# Mutating a minibinder against a PadR-domain protein

The target is a bacterial transcription regulator PadR N-terminal domain-containing protein.

Target sequence: MDFFDNWTVQVRKGLLELCILNLLLEGEQYGYDIIRKVLEVPGFGITEGTLYPLLSRLRLQGLVQTRLVESSSGPARKYYALTAKGRKTASIMNEHLQEILNGLRSMDGTDER

Starting binder sequence: GKSVEELKSEVYRLIFPIAEGKDVEENIKRLKEVVSELKKRGISVEEIEEMIRIGYEVAVDNEEELEKLLKEVL

Folding the sequences together gives this model.
């Protein structure tokens, strides 16, 4: 694994957590739909092998919770929603990411605002 | 062939339709092949089991069917 590949693995992992949390700010979602939507985000280039354990970890950390919803066409589906802790954490993460991005722009000299 | 990373991704892709009851026989047949190859590559039975549990439990909650699946493919 070269330097860029390793760097992107580290960067993407934290951003994927936020991506999932931001998706759930829009409302409750079926677990598979979360996986599909995140896999479709351009620029991440991630695999199911990274994403499935990550979603499981967010639930175990108390940032998301699950609810079973009856389905007429199969077994009850597991829907995911943010907990109160998850909503607060997502808000803080979004604010902090913005601070990081603003700082980086001021260092590289491309900020023309 | 496929890399270990590609085989692990395929496990997750196969688990979802199995959990939803779609093309179950066909997908279990392929899952058995993928599991067998992962074992040959040195991936532990415990790690394979964990992947299957995580993939299945992301979509649905049916412990009885999950245990049947694990017994069949491991």

All structures and binding outcomes here are computed predictions, not laboratory measurements.

## Step 1: p.Ser9Lys and p.Ile54Val

Are p.Ser9Lys and p.Ile54Val expected to increase the binder's affinity? No; a decrease is expected. In the starting design, binder Ser9 rests against target Glu48, and binder Ile54 against target Tyr52. The variant cannot be placed reliably on the target, so its contacts offer no explanation. The starting design remains the current lead.

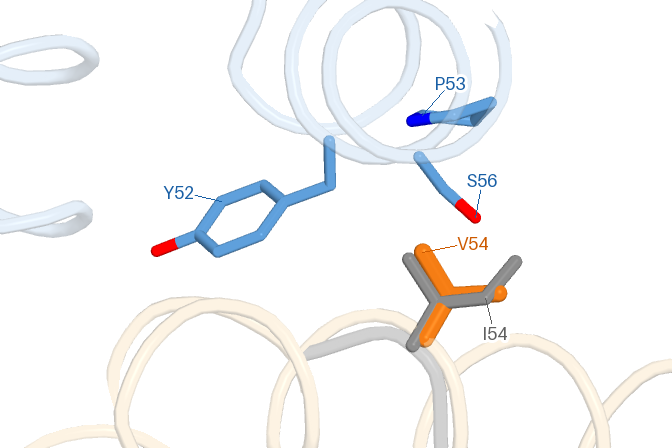
The p.Ile54Val site with target Tyr52, Pro53 and Ser56, showing the old side chain in gray, the new in orange and target residues in blue. Throughout, dashed lines are the polar contacts of just the one model drawn; some don't hold up in repeat predictions, and the text doesn't count them.

## Step 2: p.Glu20Ser and p.Ile54Met

Is the variant with p.Glu20Ser and p.Ile54Met predicted to bind more tightly than the current lead? No, less tightly. Binder Ser20 still hydrogen-bonds to target Tyr30, but loses glutamate's packing on that ring and its salt bridge to target Arg77. Binder Met54 keeps target Tyr52 and adds Pro53. The losses may outweigh that gain, though neither mutation is tested alone.

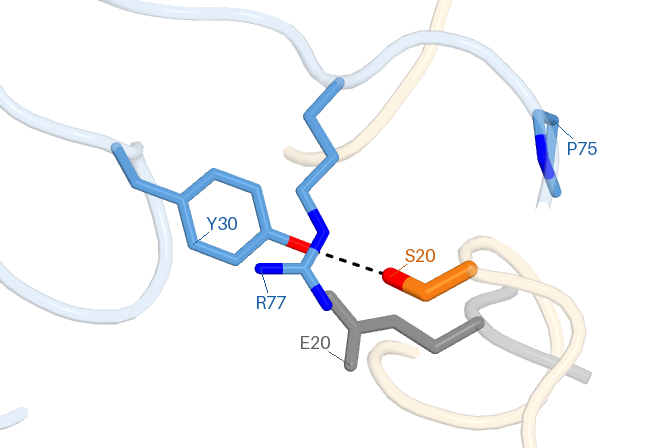
The p.Glu20Ser site with target Tyr30, Pro75 and Arg77.

## Step 3: p.Glu57Ile

What does p.Glu57Ile do to predicted binding? It impairs it. Binder Glu57, in helix 3, hydrogen-bonds through its backbone to target Lys78. The variant's placement is uncertain, but an acidic side chain plausibly suits this positively charged neighbor better than a hydrocarbon does.

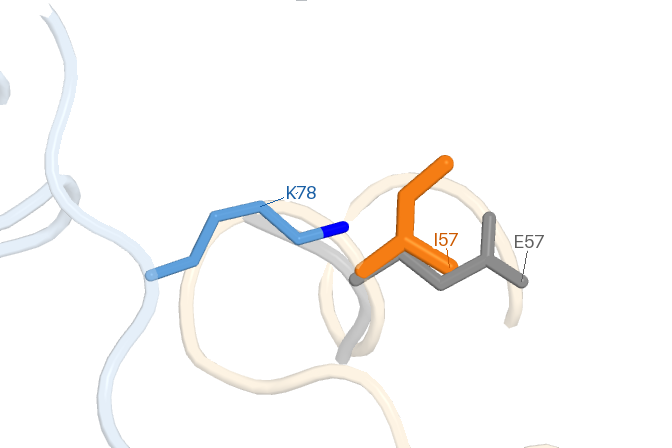
The p.Glu57Ile site with target Lys78.

## Step 4: p.Val58Leu and p.Asp61Trp

Should we expect higher affinity from p.Val58Leu and p.Asp61Trp? No; lower affinity is expected. Binder Leu58 keeps valine's contacts with target Gly31, Tyr52, Leu55 and Tyr80, and adds Ile35. Binder Trp61 stays against target Leu68, adding packing on Lys78 and a backbone hydrogen bond with Ala76. These extra contacts do not explain the decline.

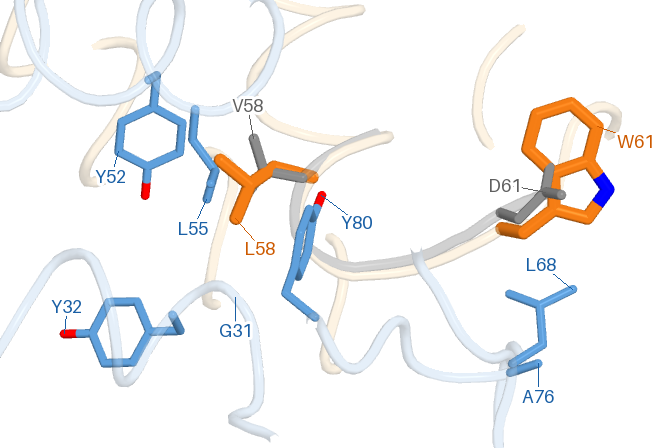
The p.Val58Leu and p.Asp61Trp sites with target residues including Tyr52, Leu55, Leu68 and Ala76.

## Step 5: p.Glu20Met and p.Gly21His

With p.Glu20Met and p.Gly21His, does the modelled binder hold the target more tightly? Yes, more tightly, and this variant becomes the current lead. Binder Met20 gives up glutamate's hydrogen bond to target Tyr30 and salt bridge to Arg77, but packs against both residues. In the adjoining loop, binder His21 reaches target Pro75, where glycine had no stable contact. Packing appears able to replace polar bonds here, although the credit belongs to the pair.

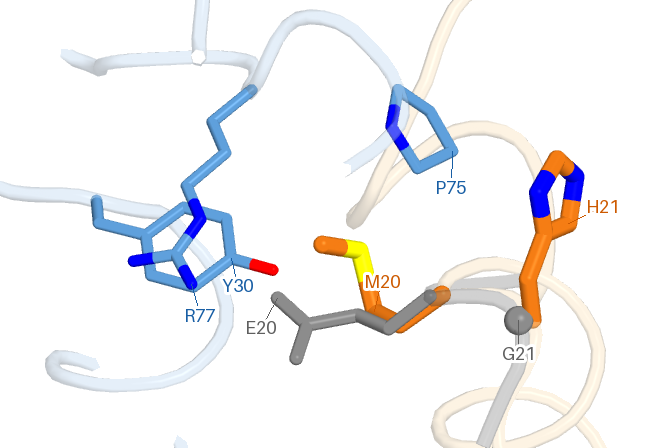
The p.Glu20Met and p.Gly21His sites with target Tyr30, Pro75 and Arg77.

## Step 6: p.His21Gln and p.Gly55Ala

How do p.His21Gln and p.Gly55Ala affect computed binding? They impair it. Binder Gln21 keeps the contact with target Pro75, and binder Ala55 sits against target Tyr52, which glycine only grazes. Elsewhere, binder Met20 and Val60 gain contact with target Pro75, while binder Ser9 leaves target Glu48. These mixed changes reveal no clear cause.

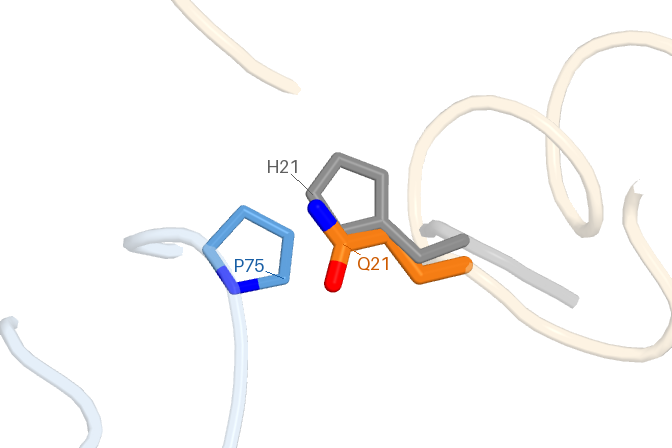
The p.His21Gln site with target Pro75.

## Step 7: p.Gly55Thr and p.Val58Glu

Are p.Gly55Thr and p.Val58Glu expected to raise affinity? No; a large decrease is expected, and no dependable bound arrangement emerges. In the current lead, binder Val58 nestles against target Gly31, Tyr52 and Leu55, a largely nonpolar patch where burying a charge could be costly. Threonine in place of binder Gly55 might also crowd target Tyr52.

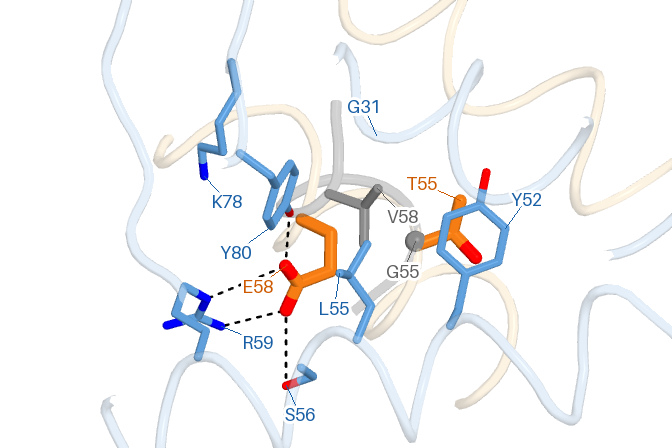
The p.Gly55Thr and p.Val58Glu sites with target residues including Gly31, Tyr52 and Leu55.

## Step 8: p.Glu57Pro and p.Asp61Trp

Do p.Glu57Pro and p.Asp61Trp give tighter predicted binding than the current lead? No, far weaker. Binder Glu57 and Asp61 contact target Lys78 and Leu68, respectively; their replacements cannot be positioned with confidence. Proline lacks a backbone amide hydrogen and may distort helix 3, but tryptophan, also present in step 4, could contribute.

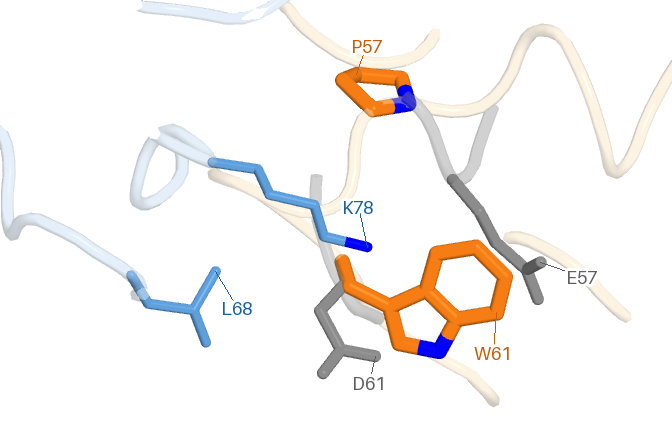
The p.Glu57Pro and p.Asp61Trp variant overlaid on the earlier design's pose, with target Leu68 and Lys78.

## Step 9: p.Ser9Ala and p.Glu57Asp

What do p.Ser9Ala and p.Glu57Asp do to modelled binding? They improve it, and both are carried forward. Binder Ala9 touches target Glu48, as serine did. Binder Asp57 retains the backbone hydrogen bond to target Lys78 and adds salt bridges with target Arg59 and Lys78. The shorter acid seems to position its charge better, though alanine's share cannot be separated.

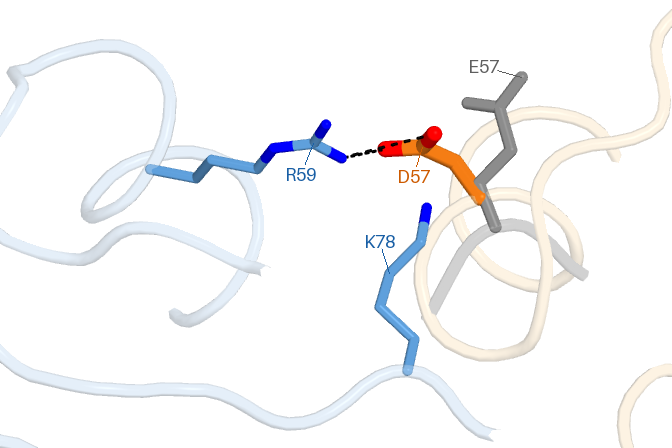
The p.Glu57Asp site with target Arg59 and Lys78.

## Step 10: p.Val60Asp

Is p.Val60Asp expected to increase affinity? No; essentially no change is expected, so valine stays. At this binder loop position, both residues hydrogen-bond to target Lys78 through the backbone, which may be why the swap matters little.

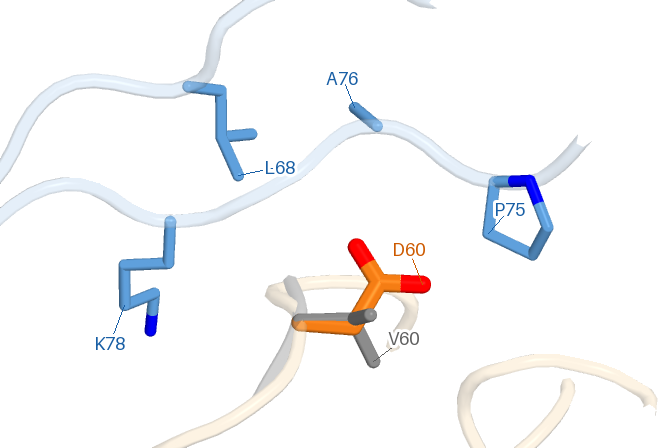
The p.Val60Asp site with target Leu68, Pro75, Ala76 and Lys78.

## Step 11: p.Val60Ile

Is the p.Val60Ile variant predicted to bind more tightly than the current lead? Yes, far more tightly, and it takes over as the current lead. Binder Ile60 trades the backbone hydrogen bond to target Lys78 for packing against Pro75 and Ala76. Its extra carbon probably helps it fit this nonpolar stretch of target loop. The wider interface shifts too: binder Tyr12 gains target Pro53, while binder Ala9 and Val58 lose their packing on target Glu48 and Leu55, respectively.

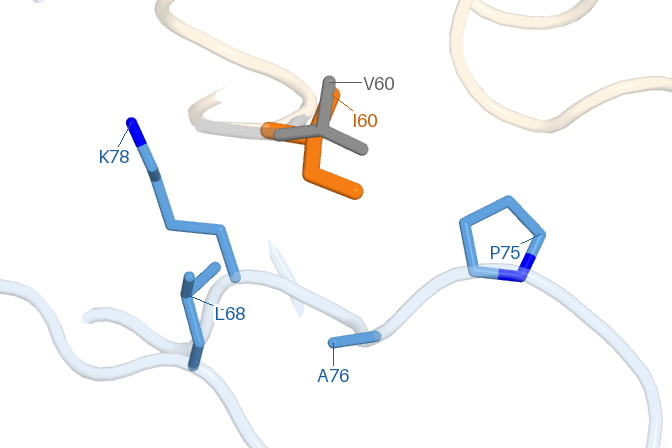
The p.Val60Ile site with target Leu68, Pro75, Ala76 and Lys78.

## Step 12: p.Asp57Leu

How does p.Asp57Leu affect predicted binding? It weakens it. Binder Leu57 preserves the backbone hydrogen bond to target Lys78 but cannot form aspartate's salt bridges with target Arg59 and Lys78. Like step 3, this single mutation suggests that negative charge matters here.

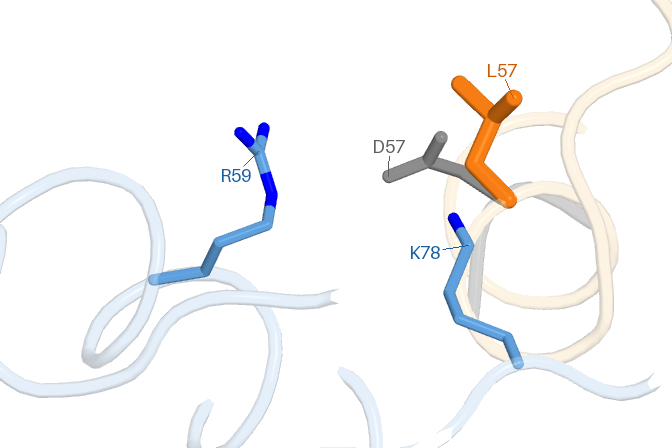
The p.Asp57Leu site with target Arg59 and Lys78.

## Step 13: p.Arg13Leu

Should p.Arg13Leu raise the computed affinity? No; a large drop is expected. Binder Leu13 still lies against target Glu48, but arginine's salt bridge to it disappears, and binder Phe16 loses contact with target Gly31. The charge pair likely helps anchor helix 1 in a way that packing alone cannot.

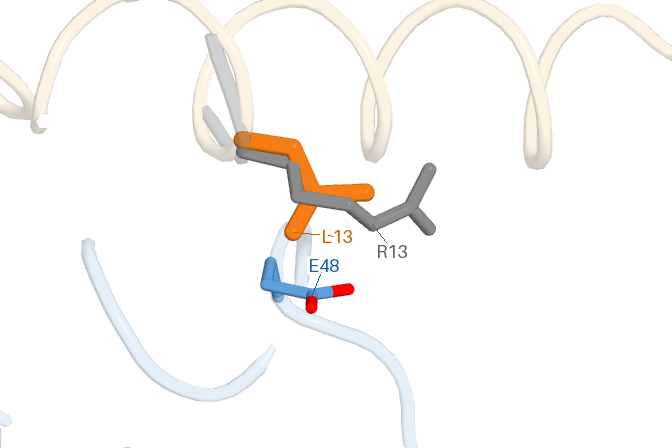
The p.Arg13Leu site with target Glu48.

## Step 14: p.Gly55Trp and p.Asp57Gln

Does the variant with p.Gly55Trp and p.Asp57Gln bind more tightly in the prediction? No, far less tightly, and its position on the target is unresolved. Tryptophan may not fit where binder Gly55 skims target Tyr52, and neutral glutamine cannot reproduce the salt bridges of binder Asp57. Either or both could be responsible.

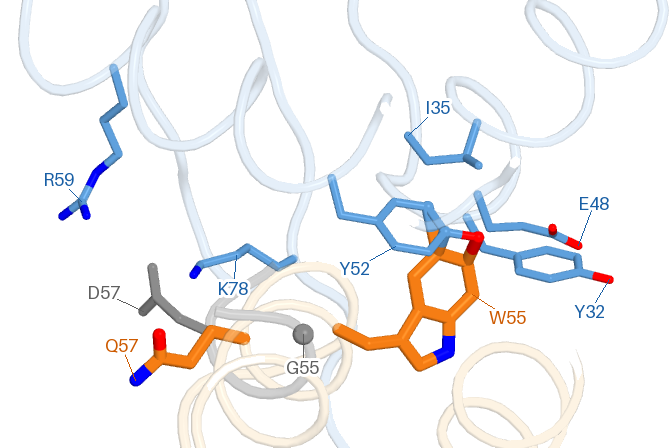
The p.Gly55Trp and p.Asp57Gln sites with target residues including Tyr52, Arg59 and Lys78.

## Step 15: p.Ala9Asn and p.Leu70Ile

What effect do p.Ala9Asn and p.Leu70Ile have on predicted binding? Practically none, and neither is kept. Binder Ala9 only brushes target Thr47, Glu48 and Gly49. Asparagine packs against the first two and hydrogen-bonds to Thr47 and the Gly49 backbone, perhaps merely replacing bonds to water. Binder position 70, in helix 4, makes no lasting target contact with either side chain.

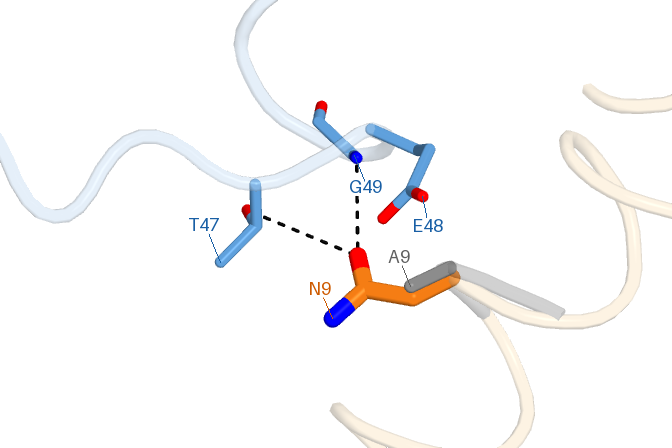
The p.Ala9Asn site with target Thr47, Glu48 and Gly49.

## Step 16: p.Ala59Arg

Is p.Ala59Arg expected to increase affinity? No; a large decrease is expected. Binder Ala59 has only glancing contact with target Lys78. Arginine packs against target Tyr32 and Tyr52, hydrogen-bonds to Tyr52 and forms a backbone hydrogen bond with Lys78. Binder Val58 also regains target Gly31 and Leu55. However, binder Tyr12 loses target Pro53, and binder Phe16 loses target Gly31 and Tyr52, suggesting that the long side chain displaces more valuable aromatic packing.

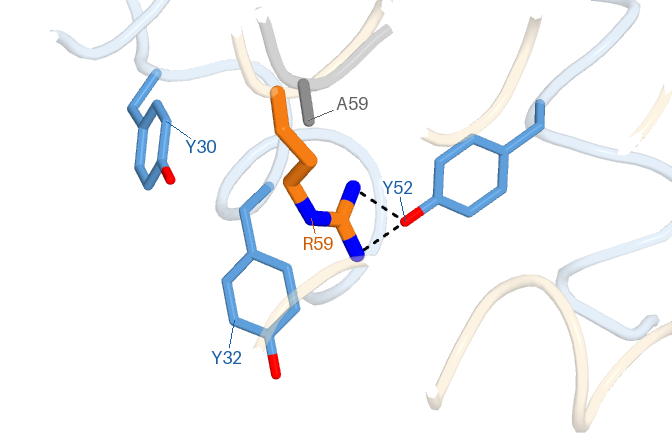
The p.Ala59Arg site with target Tyr30, Tyr32 and Tyr52.

## What this target wants from a binder

The best design comes from step 11 and carries p.Ser9Ala, p.Glu20Met, p.Gly21His, p.Glu57Asp and p.Val60Ile. It is predicted to bind far better than the start, with a confidently modelled interface.

Final binder sequence: GKSVEELKAEVYRLIFPIAMHKDVEENIKRLKEVVSELKKRGISVEEIEEMIRIGYDVAIDNEEELEKLLKEVL

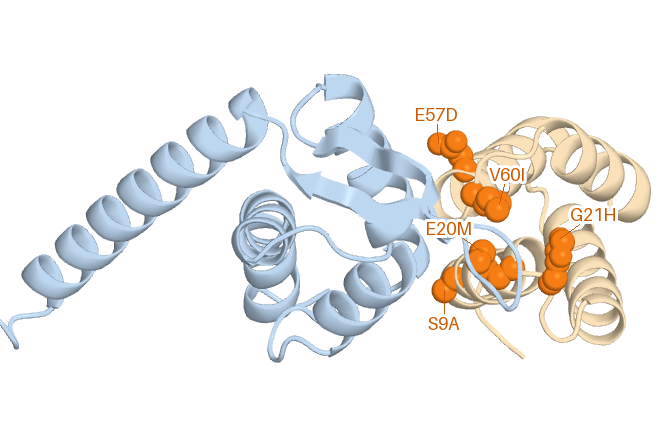
The final complex, with the target pale blue, the binder pale orange and side chains that differ from the start as orange spheres.

The predictions favor complementary charges: binder Arg13 opposite target Glu48, and an acid at binder position 57, apparently best as aspartate, beside target Arg59 and Lys78. They also favor packing around target Pro75, most clearly from nonpolar binder Ile60, and from binder Met20 and His21 as a pair.

Binder Tyr12 and Phe16 supply aromatic packing around target Tyr52, though neither is varied. Nonpolar binder Ile54 and Val58 meet the same ring, while binder Asp61 touches target Leu68 and pairs with Lys78.

The predictions lean toward small residues at binder positions 55 and 59, although position 55 is only changed alongside other mutations. They disfavor removing the charge at binder position 13 or 57 and, less certainly, putting proline in helix 3 or a charge at position 58. Extra contacts alone do not ensure better predicted binding, especially when they disturb existing aromatic packing.